Mutating a minibinder against DNA phosphorothioation-associated protein 4

The target is the bacterial DNA phosphorothioation-associated protein 4.

Target sequence: MADRVRRPVEFDKMLNELRDEGIFKTYKDALVFAACLGKNRGKRVAFEKSGEPINLQIFSAEFDQMVLNCIAISENSEPEIMGKDREDEKVRIFEEYACGGLEILKNEFWDSRLGWESGLVNLILREEKEDKILTDITMLGD

Starting binder: MIRKEIRKVLKEAGEDDFYDFLIFIPFKTFKGVDFLLKIIYNKGDKEELSKYVDDDVLEQMVDEIPKMEKKAKEAKKRIKKIIKEEEEEKKKR

Here is the predicted structure of the unmutated complex.
């Protein structure tokens, strides 16, 4: 039964920087953002080595729970994954999408000359454009 | 420069609302799940789902996802306005 959320150890420096620059208040906030980014880009990455795991109770905010649930549901279109007996599976899906999202953040923004705020604003605007296209296709495909 | 504008938007929304600013990224995931849950709820299949998922969890998802989508849309409008104003100021120079 999962009681902690792992994070890939190779991103500890980047996570520290994101927190220290005030982009995210906590590692949990950065991981939630990264998992959503990974899911939106379809990048799910397994990893073996974890930095300091984060207590699952830290993800207790309503928004955090909605993110964990939404990512898990959307993986297999299976709302039943929100059941208590599926929590280990839900957490693993989250961790691996967070890893994928951290890779995207590293590759696109960490060594960039734009800085975090400008890069994240550009990322948000890019995701909006792609979301509108996907929404239009989905509505037409019904 | 852009850092100051982003922090200005956060101040207007409150210091604890920074995460709401970044909610755009979850938007795709929330919208897809909202669509799925609405279909299940309207077709009367929620009783089958309630066998596996606590009712309070279901109510939370159904009630709160639309609120978060609204927050994301409002935040997008604020960012677009800030970027548009910056571009127009540069052209006037």
């Amino acid at each position: 039964m999962a009681d902690r959320v792992r994070r890939p150890v190779e991103f500890d420096k980047m996570l520290n920087e994101l927190r220290d620059e005030g982009i995210f208040k906590t590692y949990k906030d950065a991981l939630v953002f990264a998992a959503c980014l990974g899911k939106n880009r379809g990048k799910r990455v397994a990893f073996e080595k974890s930095g300091e795991p984060i207590n699952l109770q830290i993800f207790s905010a309503e928004f955090d729970q909605m993110v964990l649930n939404c990512i898990a549901i959307s993986e297999n279109s299976e709302p039943e994954i929100m059941g208590k007996d599926r929590e280990d599976e839900k957490v693993r899906i989250f961790e691996e999408y967070a890893c994928g999202g951290l890779e995207i953040l590293k590759n696109e923004f960490w060594d960039s000359r734009l800085g975090w705020e400008s890069g994240l604003v550009n990322l948000i605007l890019r995701e909006e454009k792609e979301d509108k296209i996907l929404t239009d296709i989905t509505m037409l495909g019904d | 420069m852009i850092r100051k504008e982003i922090r200005k938007v956060l101040k207007e929304a409150g210091e604890d609302d920074f995460y709401d600013f970044l909610i755009f990224i979850p938007f795709k995931t929330f919208k897809g799940v909202d669509f799925l849950l609405k279909i299940i709820y309207n077709k009367g299949d929620k009783e089958e789902l309630s066998k596996y998922v606590d009712d309070d969890v279901l109510e939370q998802m159904v009630d709160e996802i639309p609120k978060m989508e609204k927050k994301a849309k409002e935040a997008k409008k604020r960012i677009k306005k800030i970027i548009k104003e910056e571009e127009e100021e540069k052209k006037k120079r």

All structures and binding effects below are computed predictions, and none has been measured.

Step 1. I65V/K76R changes binder Ile65, which lies against target Met66 and Cys70, and Lys76, which only grazes target Glu128 and Asp131. The predicted result is an improvement on the starting binder, so this becomes the parent sequence. Val65 keeps the Cys70 contact, and Arg76 forms a salt bridge with Asp131. Arginine's reach toward this acidic patch may help, though the two mutations are not tested separately.

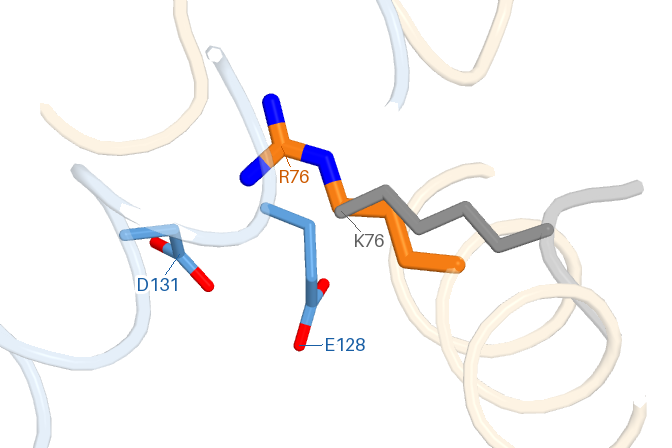
K76R beside target Glu128 and Asp131, with the old side chain gray, the new one orange and target residues blue. These views use one predicted model apiece and draw its polar contacts as dashes; the text follows the consensus of the predictions, so the two can differ.

Step 2. I40L/E64Y replaces binder Ile40, which rests on target Pro79, and Glu64, which touches target Met66 and the like-charged Glu62. Judged against the parent sequence, the variant's predicted hold is far looser. Both new side chains keep the old partners, but binder Gln60 loses target Met66 and binder Val65 loses target Cys70. The aromatic ring may disturb its neighbours, although the contacts hardly explain so large a drop.

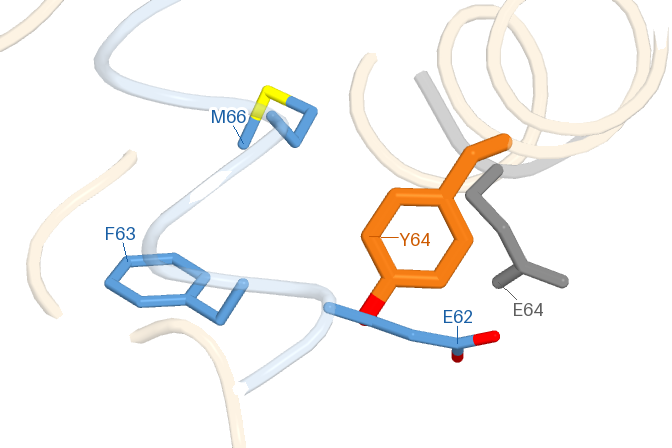
E64Y with target Glu62, Phe63 and Met66.

Step 3. E15Q/P26M alters binder Glu15, which has no lasting target contact, and Pro26, which sits against target Cys36. On this prediction, the pair would make binding no different, and it is not kept. Gln15 stays clear of the target and Met26 still meets Cys36, so the longer side chain apparently finds little extra to hold.

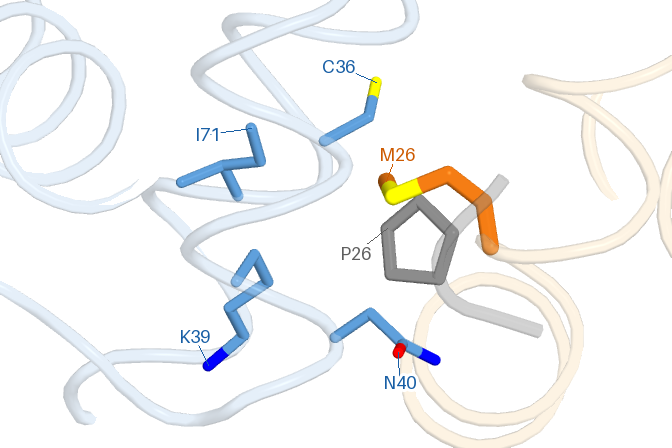
P26M with target Cys36, Lys39, Asn40 and Ile71.

Step 4. In F21Y/I25L/P26L/L36A, binder Phe21 starts without a steady partner, Ile25 has a backbone hydrogen bond to target Asn40, Pro26 touches target Cys36, and Leu36 covers target Ser77 and Pro79. The variant shows poorer predicted binding. The binder shifts: Leu26 takes over the Asn40 bond and reaches target Phe33 and Leu37, while Tyr21 and Leu25 meet target Ile124 and Glu128. Ala36 only brushes target Cys70, so lost cover over Pro79 may outweigh those gains.

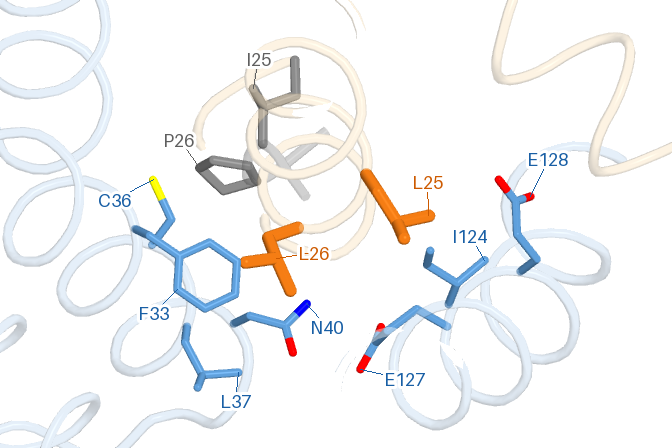
P26L and I25L with target Phe33, Cys36, Leu37, Asn40, Ile124, Glu127 and Glu128.

Step 5. M1S/E15Q/P26M/I39M repeats the step 3 pair and adds mutations at binder Met1 and Ile39. Of the old residues, only Pro26 has a steady partner, target Cys36. When these enter the parent sequence, predicted binding improves, and all four are carried forward. The binder shifts, Gln15 meets target Lys25, and Met26 stays on Cys36. Ser1 and Met39 make no steady target contact, yet they are all that separates this from step 3, which suggests an indirect effect on the binder's fold or seating.

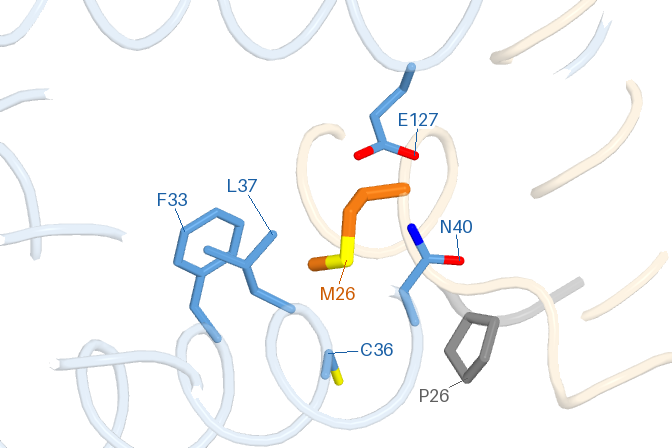
P26M with target Phe33, Cys36, Leu37, Asn40 and Glu127, the old binder overlaid on the new pose.

Step 6. D20K/G32E changes binder Asp20 and Gly32, neither in regular contact with the target. Under this variant, the interaction is predicted to be favoured, and it becomes the parent sequence. Lys20 lies against target Phe63, and Glu32 hydrogen-bonds to target Ser74. Phe63 is flanked by Glu62 and Asp64, so lysine plausibly suits the area better than aspartate. Replacing glycine may also steady the binder's third helix.

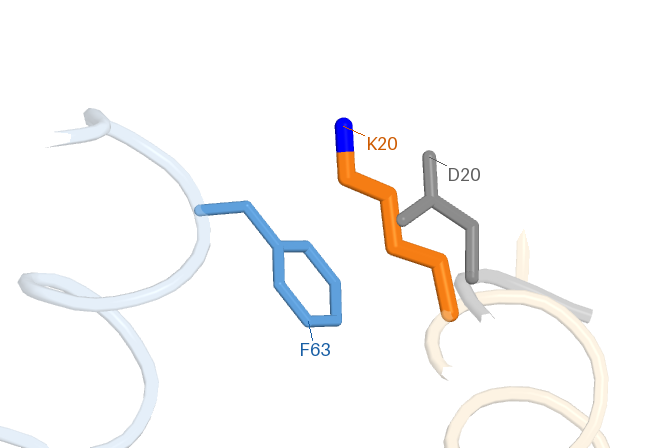
D20K beside target Phe63.

Step 7. E32D/I83W shortens binder Glu32, the partner of target Ser74, and enlarges Ile83, which touches target Leu125 and Glu128. The modelled result is a regression from the parent sequence. Asp32 no longer reaches the target, and Trp83 retains only Leu125. Aspartate's weak helix preference or tryptophan's bulk could be responsible.

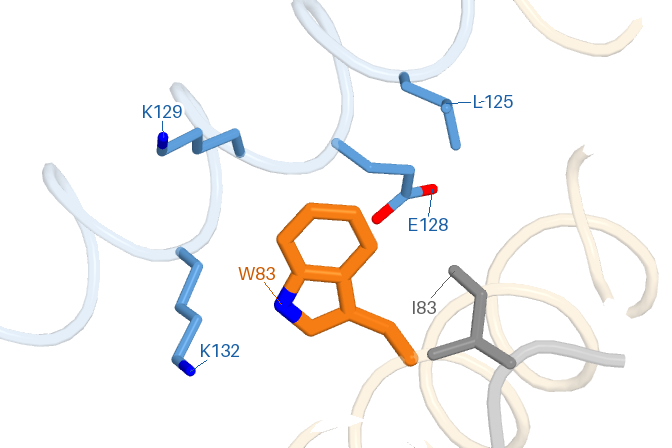
I83W with target Leu125, Glu128, Lys129 and Lys132.

Step 8. I23A/M68S trims binder Ile23, nestled among target Val32, Phe33, Cys36 and Phe63, and Met68, which also touches Phe63. Compared with the parent sequence, the expected hold is looser. Ala23 has no steady contact, and Ser68 meets target Met66 instead. Both mutations strip nonpolar surface from around Phe63, the likely cost.

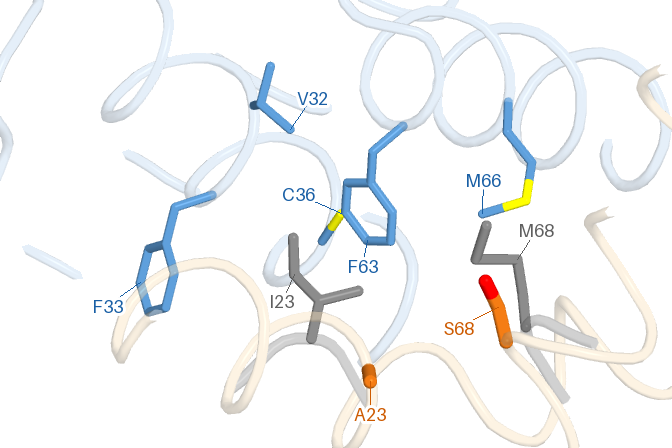
I23A and M68S with target Val32, Phe33, Cys36, Phe63 and Met66.

Step 9. R3L/Y19N/M61F/A75V involves binder Arg3, which touches target Val121 and hydrogen-bonds to Asn122, and Tyr19, which contacts target Phe24, Asp29, Val32 and Phe63 and bonds to Lys28 and Asp64. Binder Met61 lies among target Met66, Asn69 and Met82, while Ala75 has no steady partner. On this prediction, binding would be much weaker. The binder shifts, with Leu3 moving to target Glu117 and Leu120, Asn19 keeping only Phe24 and Asp29, and Val75 skimming target Ile124. Phe61 meets target Met66 and Cys70 but loses Met82. A rigid ring may fit poorly there, though no single mutation can be blamed.

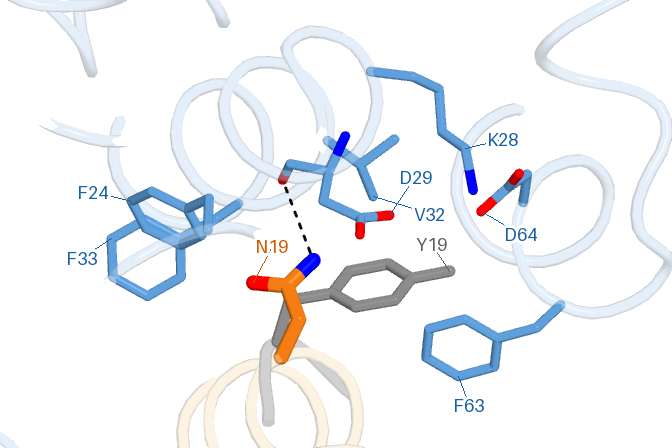
Y19N with target Phe24, Lys28, Asp29, Val32, Phe33, Phe63 and Asp64.

Step 10. L10V/I23L/L37A/E64I changes binder Leu10 on target Ile124, Ile23 in the patch around target Phe33 and Phe63, Leu37 on target Pro79, and Glu64 beside target Glu62 and Met66. The variant shows far poorer predicted binding. No reliable bound arrangement emerges, so new contacts cannot be read. Shrinking or reshaping several nonpolar anchors at once may be too much.

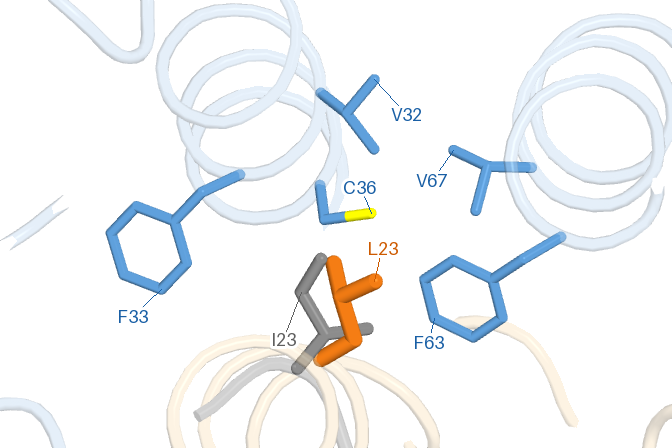
I23L with target Val32, Phe33, Cys36, Phe63 and Val67.

Step 11. L10I/Y19A swaps binder Leu10, on target Ile124, and removes the Tyr19 ring, with its wide contacts and bonds to target Lys28 and Asp64. When the pair is introduced, predicted binding is left essentially unchanged, and the parent sequence stays. Ile10 still meets Ile124, while Ala19 keeps only target Phe24. The tyrosine seems dispensable, so losing its ring is unlikely to explain step 9 alone.

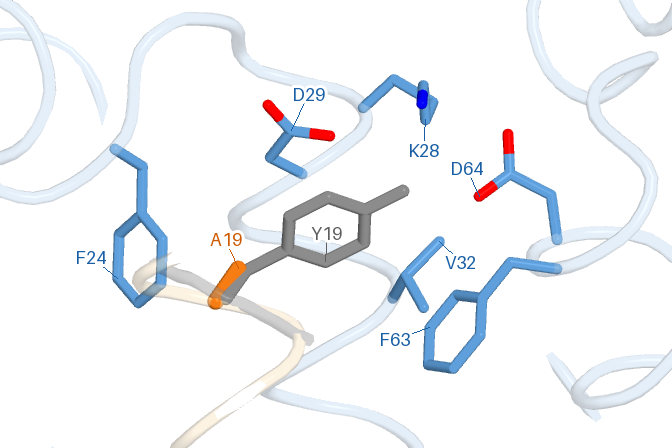
Y19A with target Phe24, Lys28, Asp29, Val32, Phe63 and Asp64.

Step 12. R7T/M61E replaces binder Arg7, in glancing contact with target Glu117, Ser118 and Val121, and Met61, set among target Met66, Asn69 and Met82. With this variant, the interaction is expected to be strongly disfavoured. The model cannot place the binder with confidence. Burying a carboxylate between methionines is the likelier problem, though Thr7 may contribute.

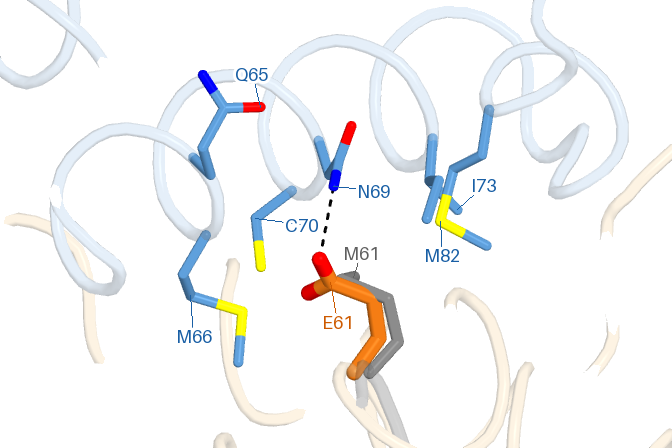
M61E with target Gln65, Met66, Asn69, Cys70, Ile73 and Met82.

Step 13. K11E/E32L reverses the charge of binder Lys11, which skims target Glu117, and replaces Glu32, hydrogen-bonded to target Ser74. The prediction is no change from the parent sequence, which is retained. Glu11 sits near the like-charged Glu117, and Leu32 rests against Ser74. The hydrogen bond appears optional, and a helix-friendly residue long enough to reach Ser74 may suffice.

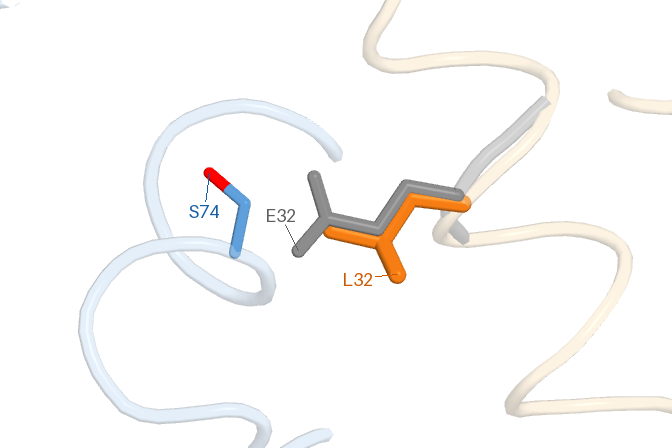
E32L beside target Ser74.

Step 14. Q15N/K20R alters binder Gln15, bonded to the backbone of target Gly22, and Lys20, on target Phe63. Judged against the parent sequence, the computed hold is neither firmer nor looser, and the pair is dropped. Asn15 just brushes target Lys25, while Arg20 keeps Phe63. Either long, positive side chain seems to serve at binder position 20.

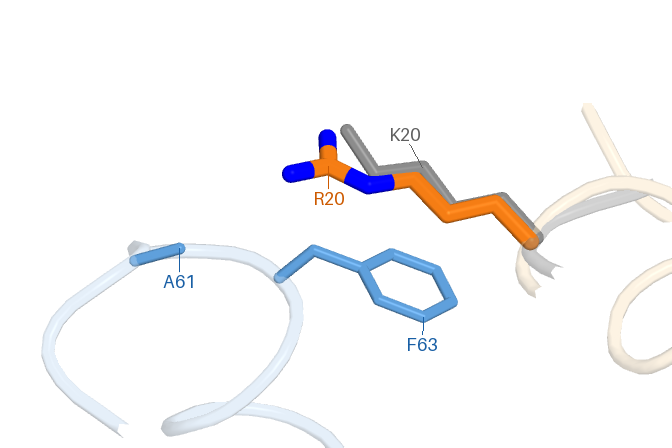
K20R with target Ala61 and Phe63.

Step 15. F30Y/E64K changes binder Phe30, which touches target Phe63, Met66, Val67 and Cys70, and Glu64, next to target Glu62 and Met66. On this prediction, binding would be no different, so neither is adopted. Tyr30 keeps only Cys70, while Lys64 forms a salt bridge with Glu62. A better charge match may offset lost packing, or both effects may be small.

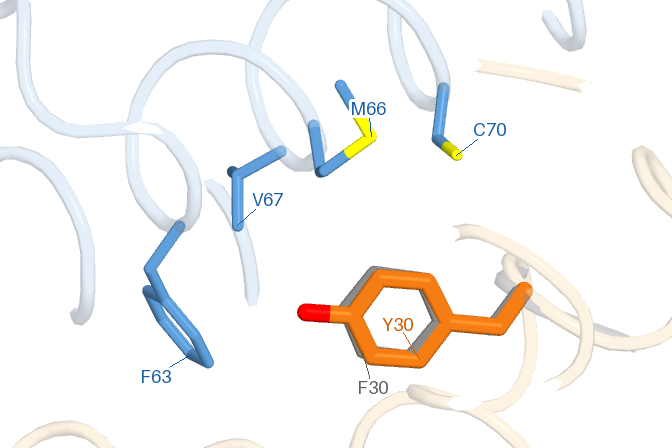
F30Y with target Phe63, Met66, Val67 and Cys70.

Step 16. R3K/K20N/I25L/V33I replaces binder Arg3 (at target Val121 and Asn122), Lys20 (target Phe63), Ile25 (target Ile124) and Val33 (target Cys70 and Ile73). The variant shows weaker predicted binding. Lys3 bonds to target Ser118, Ile33 adds target Ser74, and Asn20 loses contact. Leu25 moves over to target Phe33, Cys36, Leu37 and Asn40, suggesting that the binder's second helix is reseated less favourably.

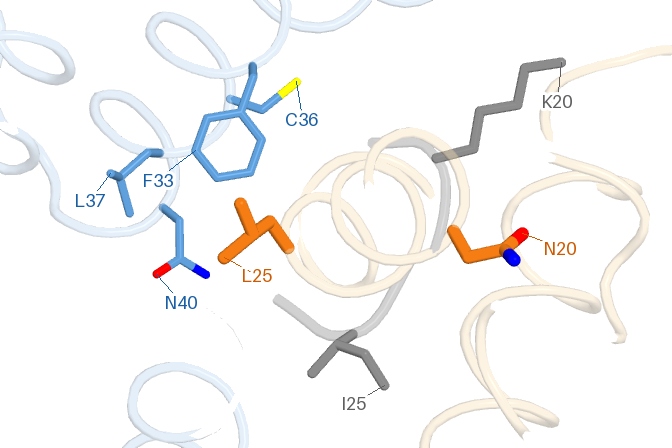
I25L and K20N with target Phe33, Cys36, Leu37 and Asn40, the old binder overlaid on the new pose.

Step 17. I23L/V53I reshapes binder Ile23, among target Val32, Phe33, Cys36 and Phe63, and Val53, on target Glu80 and Met82. When these enter the parent sequence, predicted binding is weakened. Leu23 merely grazes Phe63, and Ile53 keeps only Met82. Together with steps 8 and 10, this suggests that isoleucine's shape matters at binder position 23, though it is never mutated alone.

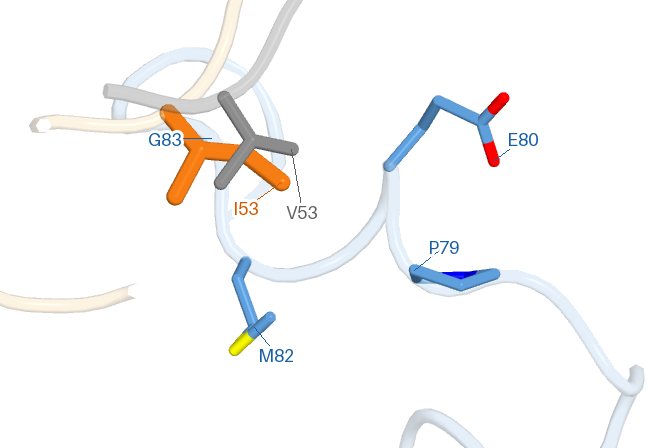
V53I with target Pro79, Glu80, Met82 and Gly83.

Step 18. I25Y/V57F puts rings in place of binder Ile25, on target Ile124, and Val57, on target Met82. Under this variant, the interaction is predicted to be heavily disfavoured. Tyr25 adds a hydrogen bond to target Glu128, and Phe57 spreads onto target Met66, Asn69, Cys70 and Ile73. Meanwhile binder Phe18 loses target Ile23 and Leu120, so the added bulk may lever the binder out of position.

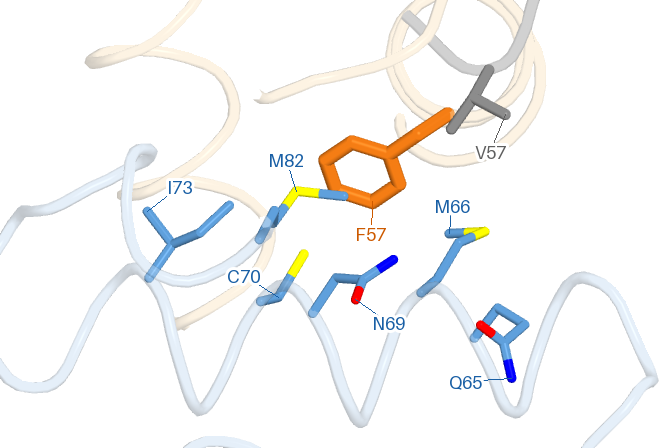
V57F with target Gln65, Met66, Asn69, Cys70, Ile73 and Met82, the old binder overlaid on the new pose.

The best design overall comes from step 6 and carries M1S/E15Q/D20K/P26M/G32E/I39M/I65V/K76R. It is predicted to bind far better than the start, with a confidently modelled interface.

Final binder: SIRKEIRKVLKEAGQDDFYKFLIFIMFKTFKEVDFLLKMIYNKGDKEELSKYVDDDVLEQMVDEVPKMEKKAKEARKRIKKIIKEEEEEKKKR

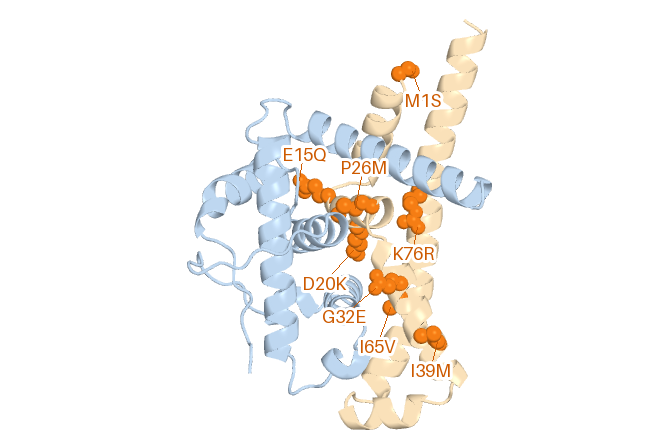
The final complex, with the target pale blue, the binder pale orange and side chains that differ from the start as orange spheres.

The predictions favour a broad, closely fitted nonpolar face. Binder Leu22, Ile23, Met26 and Phe30 cover the target patch formed by Phe33, Cys36 and Phe63, with isoleucine preferred at 23. Binder Val33, Val57, Met61 and Val65 follow target Met66, Cys70, Ile73 and Met82, where moderate size and a flexible, uncharged residue at 61 appear best. Binder Leu36, Leu37 and Ile40 cover target Pro79, while Ile6, Leu10, Ile25 and Ile79 supply aliphatic contact with target Ile124.

Around the edge, the models favour lysine or arginine at binder position 20, glutamate or leucine at 32, and positive residues facing target Glu127 and Asp131. Binder positions 11 and 15 look tolerant, and 19 accepts alanine. On these predictions, avoid shrinking the nonpolar anchors, placing a charge at 61, or adding rings at 25, 57, 61 or 64, bearing in mind that each was tried only alongside other mutations.